# Side-chain changes in a minibinder against a TIGR03067 domain protein

The starting design was an 80-residue helical minibinder that laid its second and third helices against a TIGR03067 domain-containing protein from Gemmataceae. All structures and binding outcomes here were predicted, and none was measured.

Target sequence: MTPIAYALSVLFTLAALTAEPDSELTEFQGVWVIAEASLAGRDHLDDFKGMTLTVTDSKYQIDFKENSDKGALKIDATKKPKQIDLTTSRAGPFKGRTLPGIYEFKGGTVVLCLNSEKPDRPSAFEAKEKTPIMLLTFRREKK

Starting design: SIAEQLKRELREALRKLRNLLERAPEPFKRLIEATIEFAEKVLKEVEELGERVDVEKVIELLKGIAFYISIFEEIVKRRE

Co-folded model of the target and the binder:
Amino acid sequence: MTPIAYALSVLFTLAALTAEPDSELTEFQGVWVIAEASLAGRDHLDDFKGMTLTVTDSKYQIDFKENSDKGALKIDATKKPKQIDLTTSRAGPFKGRTLPGIYEFKGGTVVLCLNSEKPDRPSAFEAKEKTPIMLLTFRREKK
Amino acid sequence: SIAEQLKRELREALRKLRNLLERAPEPFKRLIEATIEFAEKVLKEVEELGERVDVEKVIELLKGIAFYISIFEEIVKRRE
Repeated sequence: MTPIAYALSVLFTLAALTAEPDSELTEFQGVWVIAEASLAGRDHLDDFKGMTLTVTDSKYQIDFKENSDKGALKIDATKKPKQIDLTTSRAGPFKGRTLPGIYEFKGGTVVLCLNSEKPDRPSAFEAKEKTPIMLLTFRREKK
Repeated sequence: SIAEQLKRELREALRKLRNLLERAPEPFKRLIEATIEFAEKVLKEVEELGERVDVEKVIELLKGIAFYISIFEEIVKRRE
């Protein structure tokens, strides 16, 4: 392997590590439709069909049936896994509560893994049995 | 009266939440308990204020409670 090949590999890796968080937030923008849902080790997609996630700037809104949740969305793309916090602003039982999580974009989808009850951030994309972790995949809405 | 209607809706929400609590998977029971406690506090406020209650505020709180009830119902649905 030539020295030039090693140098190019290092430069590519460094560029990926310095990616701008704002470019990730730009990719989040728009309307997303639930495509997979796992809670406590069980598949719940059929139960949550029709759920949507709408991101506008640093705000989110989740709609399900006649009801909604909304609040602030904050990401940190410099962490591994990349981190996301959803802080609800909805009047109700959990106003101001932050759900810590991790996220990943994959080919027109975004996977969110959120701790729904505890402050511990998930370290892997897995909704383990007997945990309050939700593993949700949203697909960008087709026009 | 509006206050009486709001109290009826809160009591119905509590009835649903207590049923869901009995059936819910362990990891989600604390969320349901927190929702019950919140709904109980709102009901007490409506009972104390009567016709002086801020109707728009209580309606928004009920919508928030309803959102979480709809989520809990789907979580519990697969635990027959």

The binder's second helix, from Pro27 to Phe38, covered target loops carrying Pro93, Phe94, Glu117 and Pro132. Its third helix crossed the target's strands, with Phe67 over target Asn67, Ser68 and Asp69, and Ile71 against target Phe48 and Phe64. Each step modified the current lead, the best design up to that point.

## Step 1: tyrosine in place of Phe67

Phe67 lay along the target strand from Asn67 to Asp69. Tyrosine there left predicted affinity about the same, and the starting design remained the current lead. The new ring met the same residues, so its hydroxyl apparently added little.

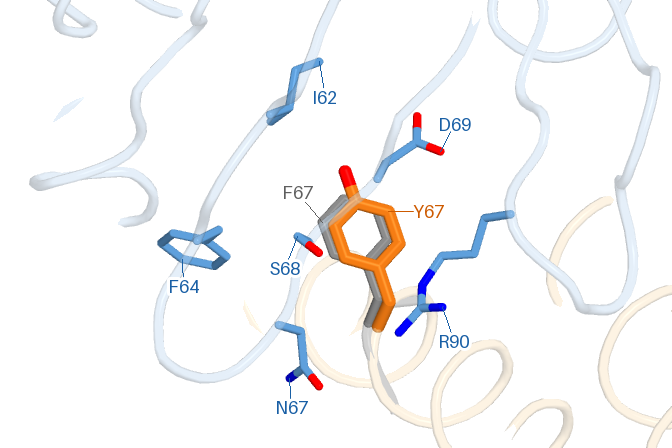
Tyrosine (orange) in place of Phe67 (gray), with target residues including Asn67, Ser68 and Asp69 in blue. Each close-up shows one of several predicted models, with close polar atoms joined by dashes; the text follows the consensus of the predictions, so the two can differ.

## Step 2: tyrosine in place of Arg79

Arg79, just beyond the third helix, only grazed target Arg42. The change was expected to enhance affinity and was carried forward. Tyr79 rested against that arginine, probably helping by offering an aromatic face where two positive charges had been close.

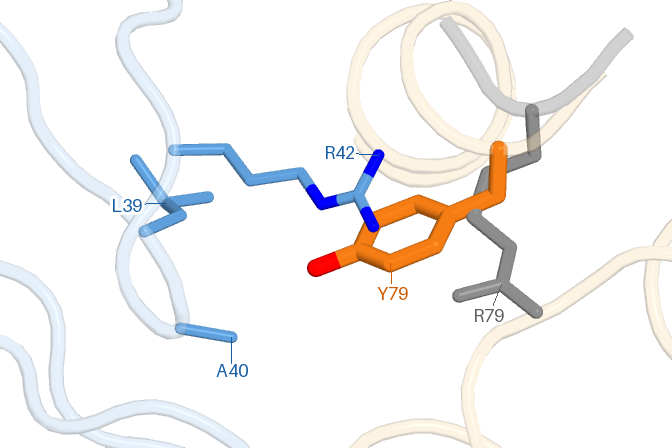
Tyrosine in place of Arg79, beside target Leu39, Ala40 and Arg42.

## Step 3: aspartate in place of Tyr68

Tyr68, on the third helix, leaned against target Pro93 and Phe94. Aspartate was predicted to enhance affinity and joined the current lead.

Asp68 formed a salt bridge with target Arg90 and still touched target Phe94. Binder Thr35 now reached target Pro93, and binder Phe67 reached target Ile62 and Arg90. The charge pair was a likely source of the gain, and the smaller side chain may have let its neighbours settle closer.

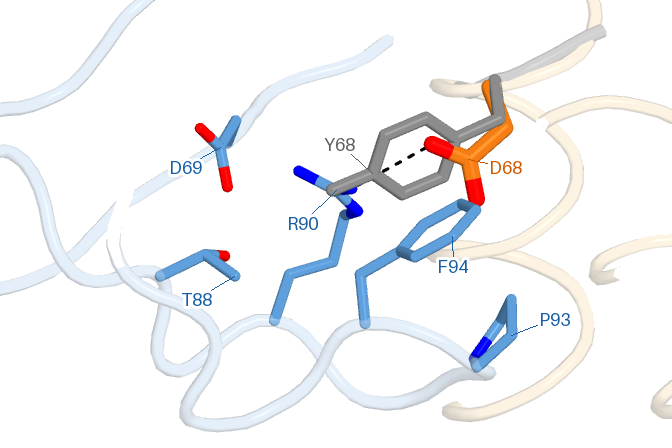
Aspartate in place of Tyr68, near target Arg90, Pro93 and Phe94.

## Step 4: leucine in place of Phe28, serine in place of Phe38 and Phe67, phenylalanine in place of Leu61

Phe28 touched target Leu39 and Pro132, Phe38 target Gly92 and Pro93, and Leu61 target Ala91, while Phe67 covered the strands. Together the changes were expected to reduce affinity sharply and were dropped. No reliable binding pose emerged, plausibly because three interface rings had gone at once.

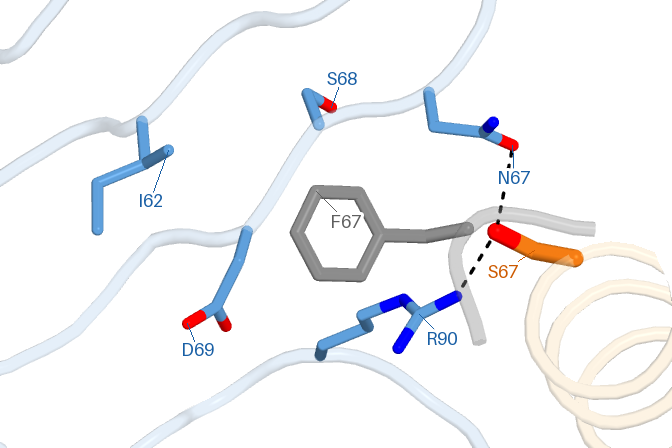
Serine in place of Phe67, with target Ile62, Asn67, Asp69 and Arg90.

## Step 5: valine in place of Thr35, alanine in place of Leu61, tyrosine in place of Phe67, glutamate in place of Arg78

Thr35 touched target Pro93, Leu61 target Ala91, and Phe67 the strands and target Arg90. Arg78, late in the third helix, engaged the target loop from Arg42 to His44 and paired with target Asp47. This combination was expected to enhance affinity, and all four changes were kept.

Val35 met both target Pro93 and Phe94, Ala61 made little contact, and Tyr67 kept the old ring's partners except target Ile62. Glu78 retained a backbone hydrogen bond to target Arg42 but sat near the like charge of target Asp47. These mixed contacts did not clearly explain the gain, and no single change could be credited.

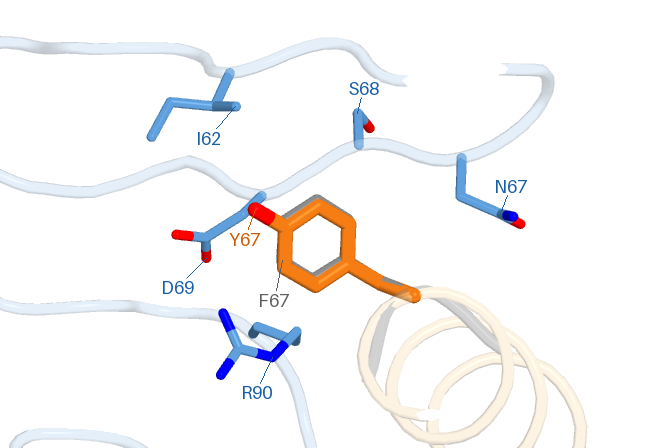
Tyrosine in place of Phe67, alongside target Asn67, Ser68, Asp69 and Arg90.

## Step 6: glycine in place of Arg30, threonine in place of Val35, phenylalanine in place of Tyr67, methionine in place of Glu74

Arg30 and Glu74 formed salt bridges with target Glu117 and Lys65, respectively. Val35 touched target Pro93 and Phe94, and Tyr67 lay on the strands. The set was predicted to reduce affinity and was not kept.

Both bridges disappeared, and binder Pro27 lost target Thr131 and Pro132. Glycine, which has no side chain and tends to destabilize helices, may have loosened that end of the interface.

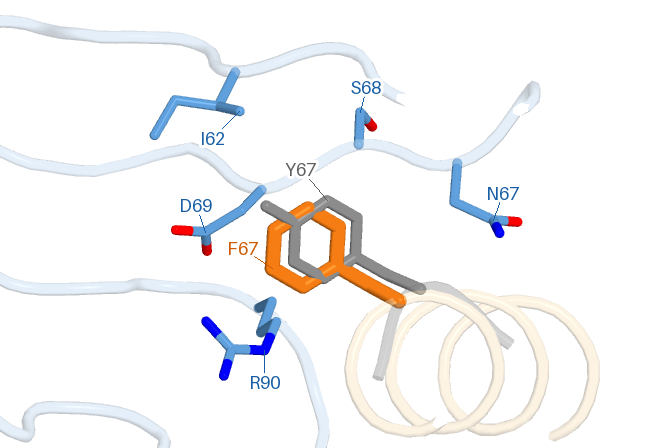
Phenylalanine in place of Tyr67, near target Ile62, Asn67 and Arg90.

## Step 7: tyrosine in place of Pro27, aspartate in place of Ala34, methionine in place of Phe38, histidine in place of Tyr67

Pro27 sat against target Lys130 to Pro132, Ala34 and Phe38 against the loop around target Pro93, and Tyr67 on the strands. A large reduction in affinity was expected, so the current lead stood.

Asp34 paired with target Arg97, but binder Arg30 lost its salt bridge, and binder Leu31 and Val35 lost target Phe94 and Pro93, respectively. A charge beside this nonpolar patch may have been costly, though it was not tested alone.

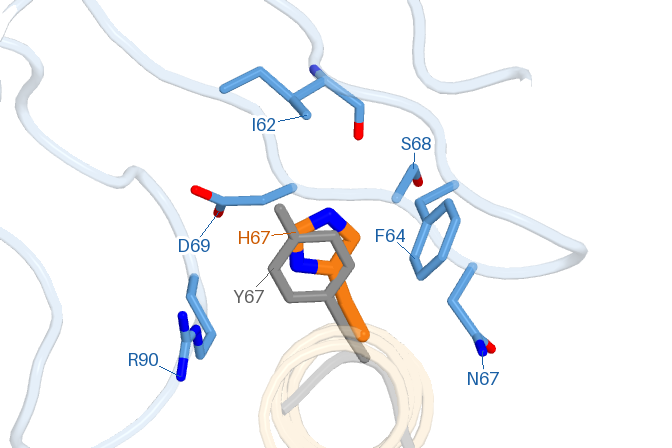
Histidine in place of Tyr67, with target Ile62, Asn67, Ser68 and Asp69.

## Step 8: valine in place of Glu74

Besides pairing with target Lys65, Glu74 touched target Asp47, Phe48 and Phe64. Valine made no appreciable difference to predicted affinity and was not adopted. It kept those three contacts without the bridge, while binder Lys77 paired with target Asp47. Relief of repulsion from that aspartate may have offset the loss.

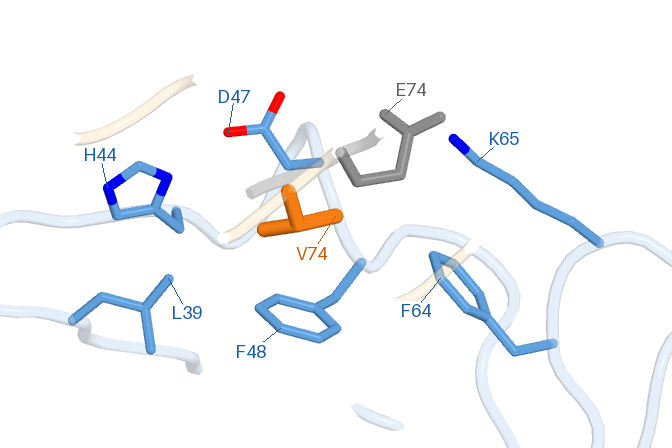
Valine in place of Glu74, among target Asp47, Phe48, Phe64 and Lys65.

## Step 9: threonine in place of Ser70

Ser70, on the third helix, touched target Phe64. Expected affinity held level with threonine, and serine stayed. Thr70 reached target Lys65 and hydrogen-bonded to target Asn67, but binder Ile71 lost target Phe64, perhaps an even trade.

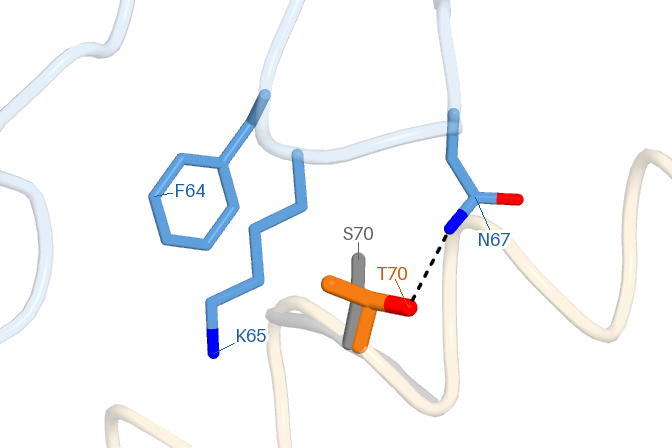
Threonine in place of Ser70, beside target Phe64, Lys65 and Asn67.

## Step 10: asparagine in place of Phe38 and Ala66, glutamate in place of Tyr67, glutamine in place of Ile75

Phe38 covered target Gly92 and Pro93, Ala66 brushed target Asn67, Tyr67 lay on the strands, and Ile75 met target Leu39. The variant was set aside, being expected to reduce affinity greatly. It could not be placed on the target with confidence, probably because so much nonpolar surface had turned polar.

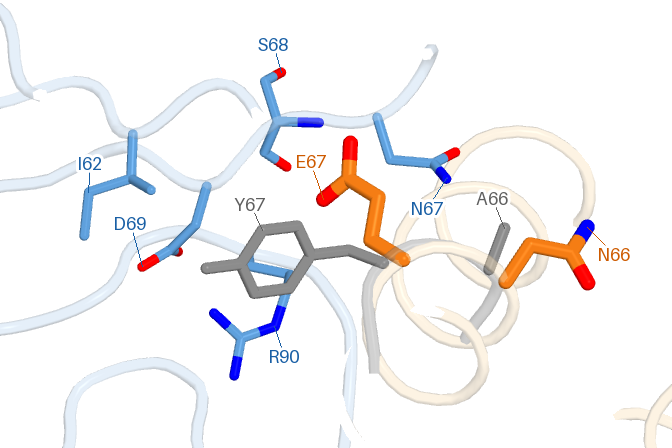
Glutamate in place of Tyr67 and asparagine in place of Ala66, overlaid on the earlier pose near target Asn67, Asp69 and Arg90.

## Step 11: phenylalanine in place of Leu31, glycine in place of Asp68, leucine in place of Glu78, arginine in place of Tyr79

Leu31 touched target Phe94, Ser116 and Glu117, and Asp68 paired with target Arg90. Glu78 and Tyr79 engaged the loop around target Arg42. Predicted affinity fell steeply, and none of the changes was kept.

Gly68 and Arg79 made no lasting contact, and Leu78 retained only target His44. Losing the interactions gained in steps 2 and 3 was a likely cause.

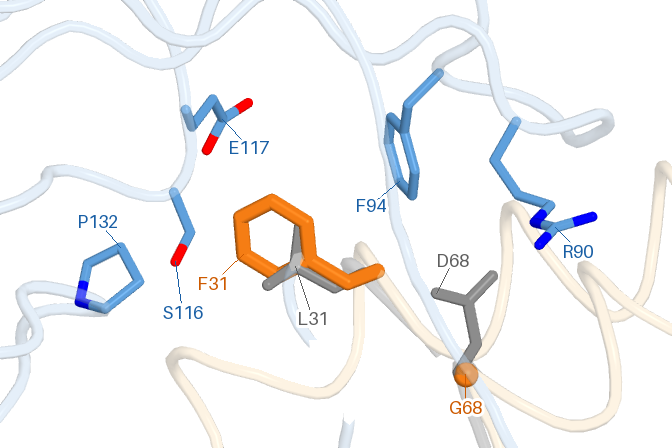
Phenylalanine in place of Leu31 and glycine in place of Asp68, with target Arg90, Phe94 and Glu117.

## Step 12: phenylalanine in place of Leu31

Leu31, facing target Phe94, Ser116 and Glu117, was now changed alone. Affinity was expected to stay much the same, so leucine remained. The ring kept those contacts and added target Pro132. Its tolerance suggested that the loss in step 11 involved the other changes.

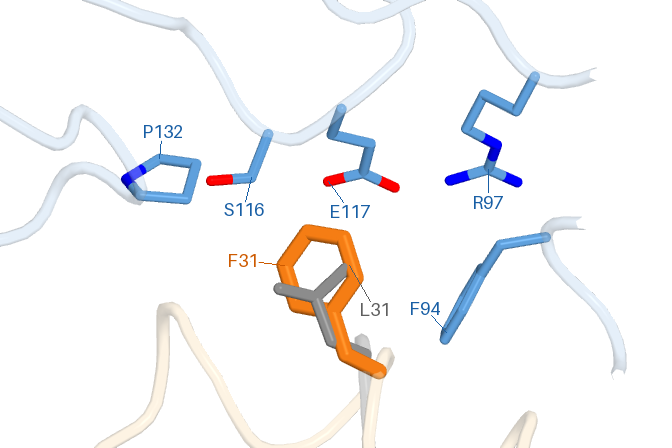
Phenylalanine in place of Leu31, among target Phe94, Ser116, Glu117 and Pro132.

## Step 13: methionine in place of Phe38, asparagine in place of Asp68 and Ile71, aspartate in place of Glu78

Phe38 and Asp68 held the target loop from Arg90 to Pro93, Ile71 met target Phe48 and Phe64, and Glu78 lay against target His44 and Asp47. These changes were expected to reduce affinity severely and were discarded. The pose was too uncertain to read, but neutralizing Asp68 and putting an amide against two aromatic rings were plausible causes.

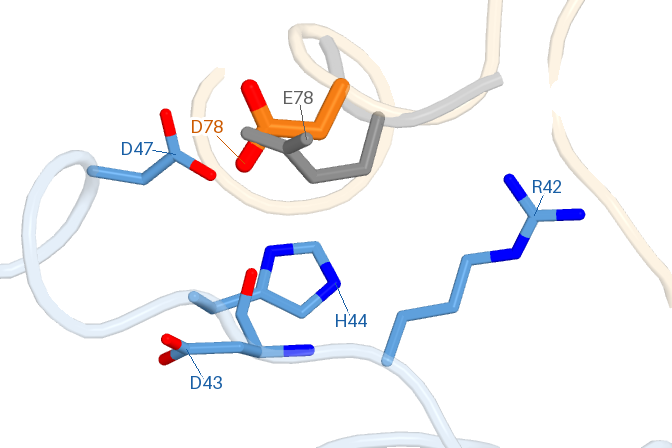
Aspartate in place of Glu78, overlaid on the earlier pose near target Arg42, His44 and Asp47.

## Step 14: glutamine in place of Glu74

Glu74 sat near both target Lys65 and Asp47. Removing its charge left predicted affinity essentially unchanged, and the current lead stood. Gln74 kept the packing and a backbone hydrogen bond to target His44 but lost the salt bridge, again suggesting that attraction and repulsion had roughly cancelled.

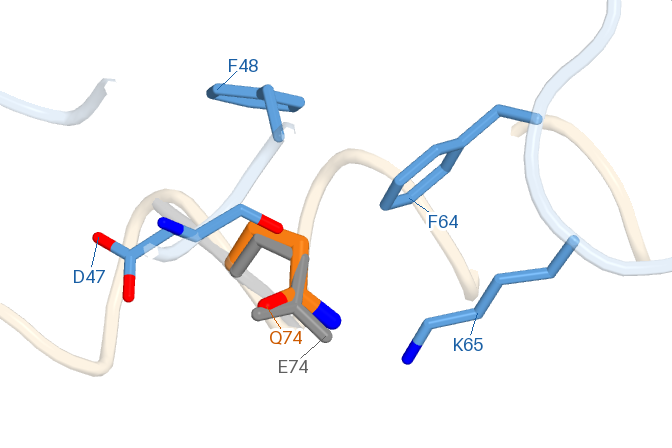
Glutamine in place of Glu74, with target Asp47, Phe48, Phe64 and Lys65.

## Step 15: alanine in place of Ser70

Ser70 rested on target Phe64. Alanine was predicted to bind about as well and was not carried forward. It made the same contact, so the hydroxyl seemed dispensable.

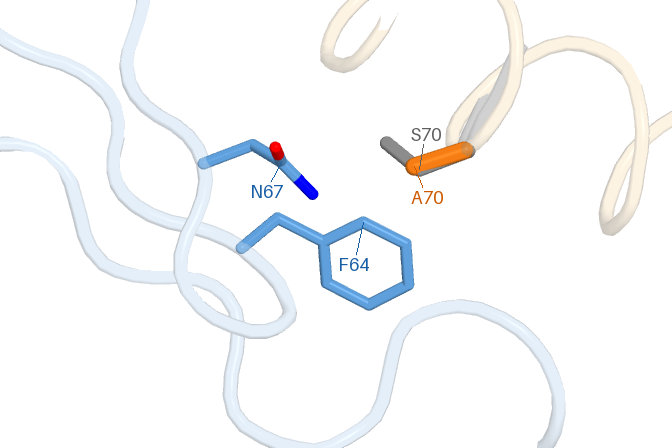
Alanine in place of Ser70, beside target Phe64 and Asn67.

## Step 16: tryptophan in place of Pro27, lysine in place of Tyr67, methionine in place of Ser70, tyrosine in place of Glu74

Pro27 met target Lys130 to Pro132, Tyr67 the strands and target Arg90, and Ser70 and Glu74 shared target Phe64. The expected result was a large reduction in affinity, and the variant was dropped.

Trp27 added target Ala40, and Tyr74 hydrogen-bonded to target His44 and Asp47. However, Lys67 only skimmed target Asn67, and Met70 had no consistent partner. The third helix had apparently lost much of its hold on the strands.

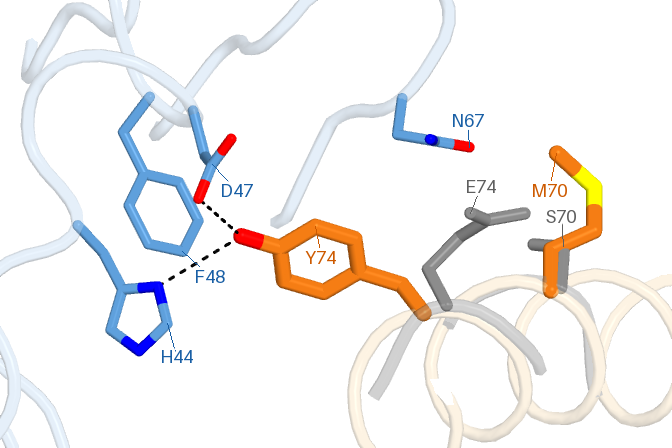
Tyrosine in place of Glu74 and methionine in place of Ser70, with the old binder overlaid on the new pose near target His44, Asp47, Phe48 and Asn67.

## Step 17: threonine in place of Val35

Val35 lay against target Pro93 and Phe94. Restoring threonine scarcely moved predicted affinity, and valine was retained. Thr35 touched both only lightly, while binder Asp68 regained target Phe94. Valine alone therefore seemed unlikely to explain the gain in step 5.

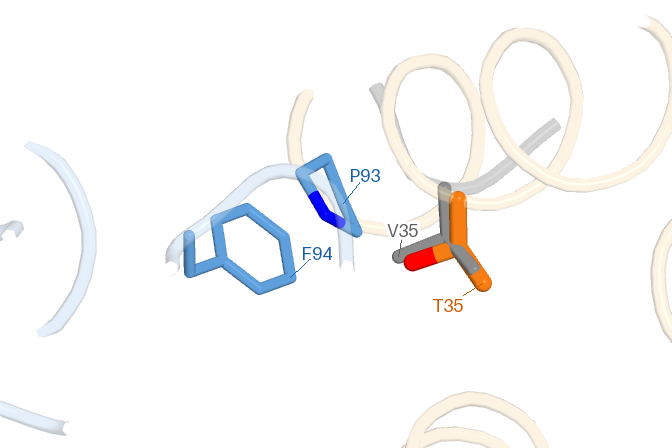
Threonine in place of Val35, beside target Pro93 and Phe94.

## The final design

The best design came from step 5 and differed from the start by Val35, Ala61, Tyr67, Asp68, Glu78 and Tyr79. Its interface was modelled with confidence, and its predicted affinity was far better than the starting design's.

Final sequence: SIAEQLKRELREALRKLRNLLERAPEPFKRLIEAVIEFAEKVLKEVEELGERVDVEKVIEALKGIAYDISIFEEIVKEYE

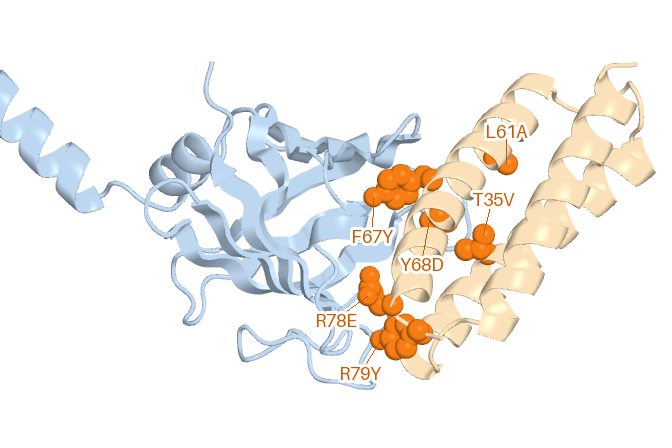
The final complex, with the target pale blue, the binder pale orange and side chains that differ from the start as orange spheres.

## What this target wants from a binder

The predictions most clearly favored aspartate at binder position 68, facing target Arg90, and tyrosine at 79, against target Arg42. Around these they favored a largely nonpolar face: Pro27 and Phe28 by target Pro132, Leu31, Ala34, Val35 and Phe38 around target Pro93 and Phe94, phenylalanine or tyrosine at 67 over the strands, Ile71 against target Phe48 and Phe64, and Ile75 against target Leu39. Support for most of these, and for binder Arg30 pairing with target Glu117, came from contacts and combined changes.

The binder tolerated phenylalanine at 31, threonine at 35, alanine or threonine at 70, and valine or glutamine at 74, and extra contacts did not guarantee a predicted gain. The predictions disfavored combinations that stripped interface rings, put polar or charged groups on the nonpolar face, or gave up the salt bridges to target Arg90 and Glu117.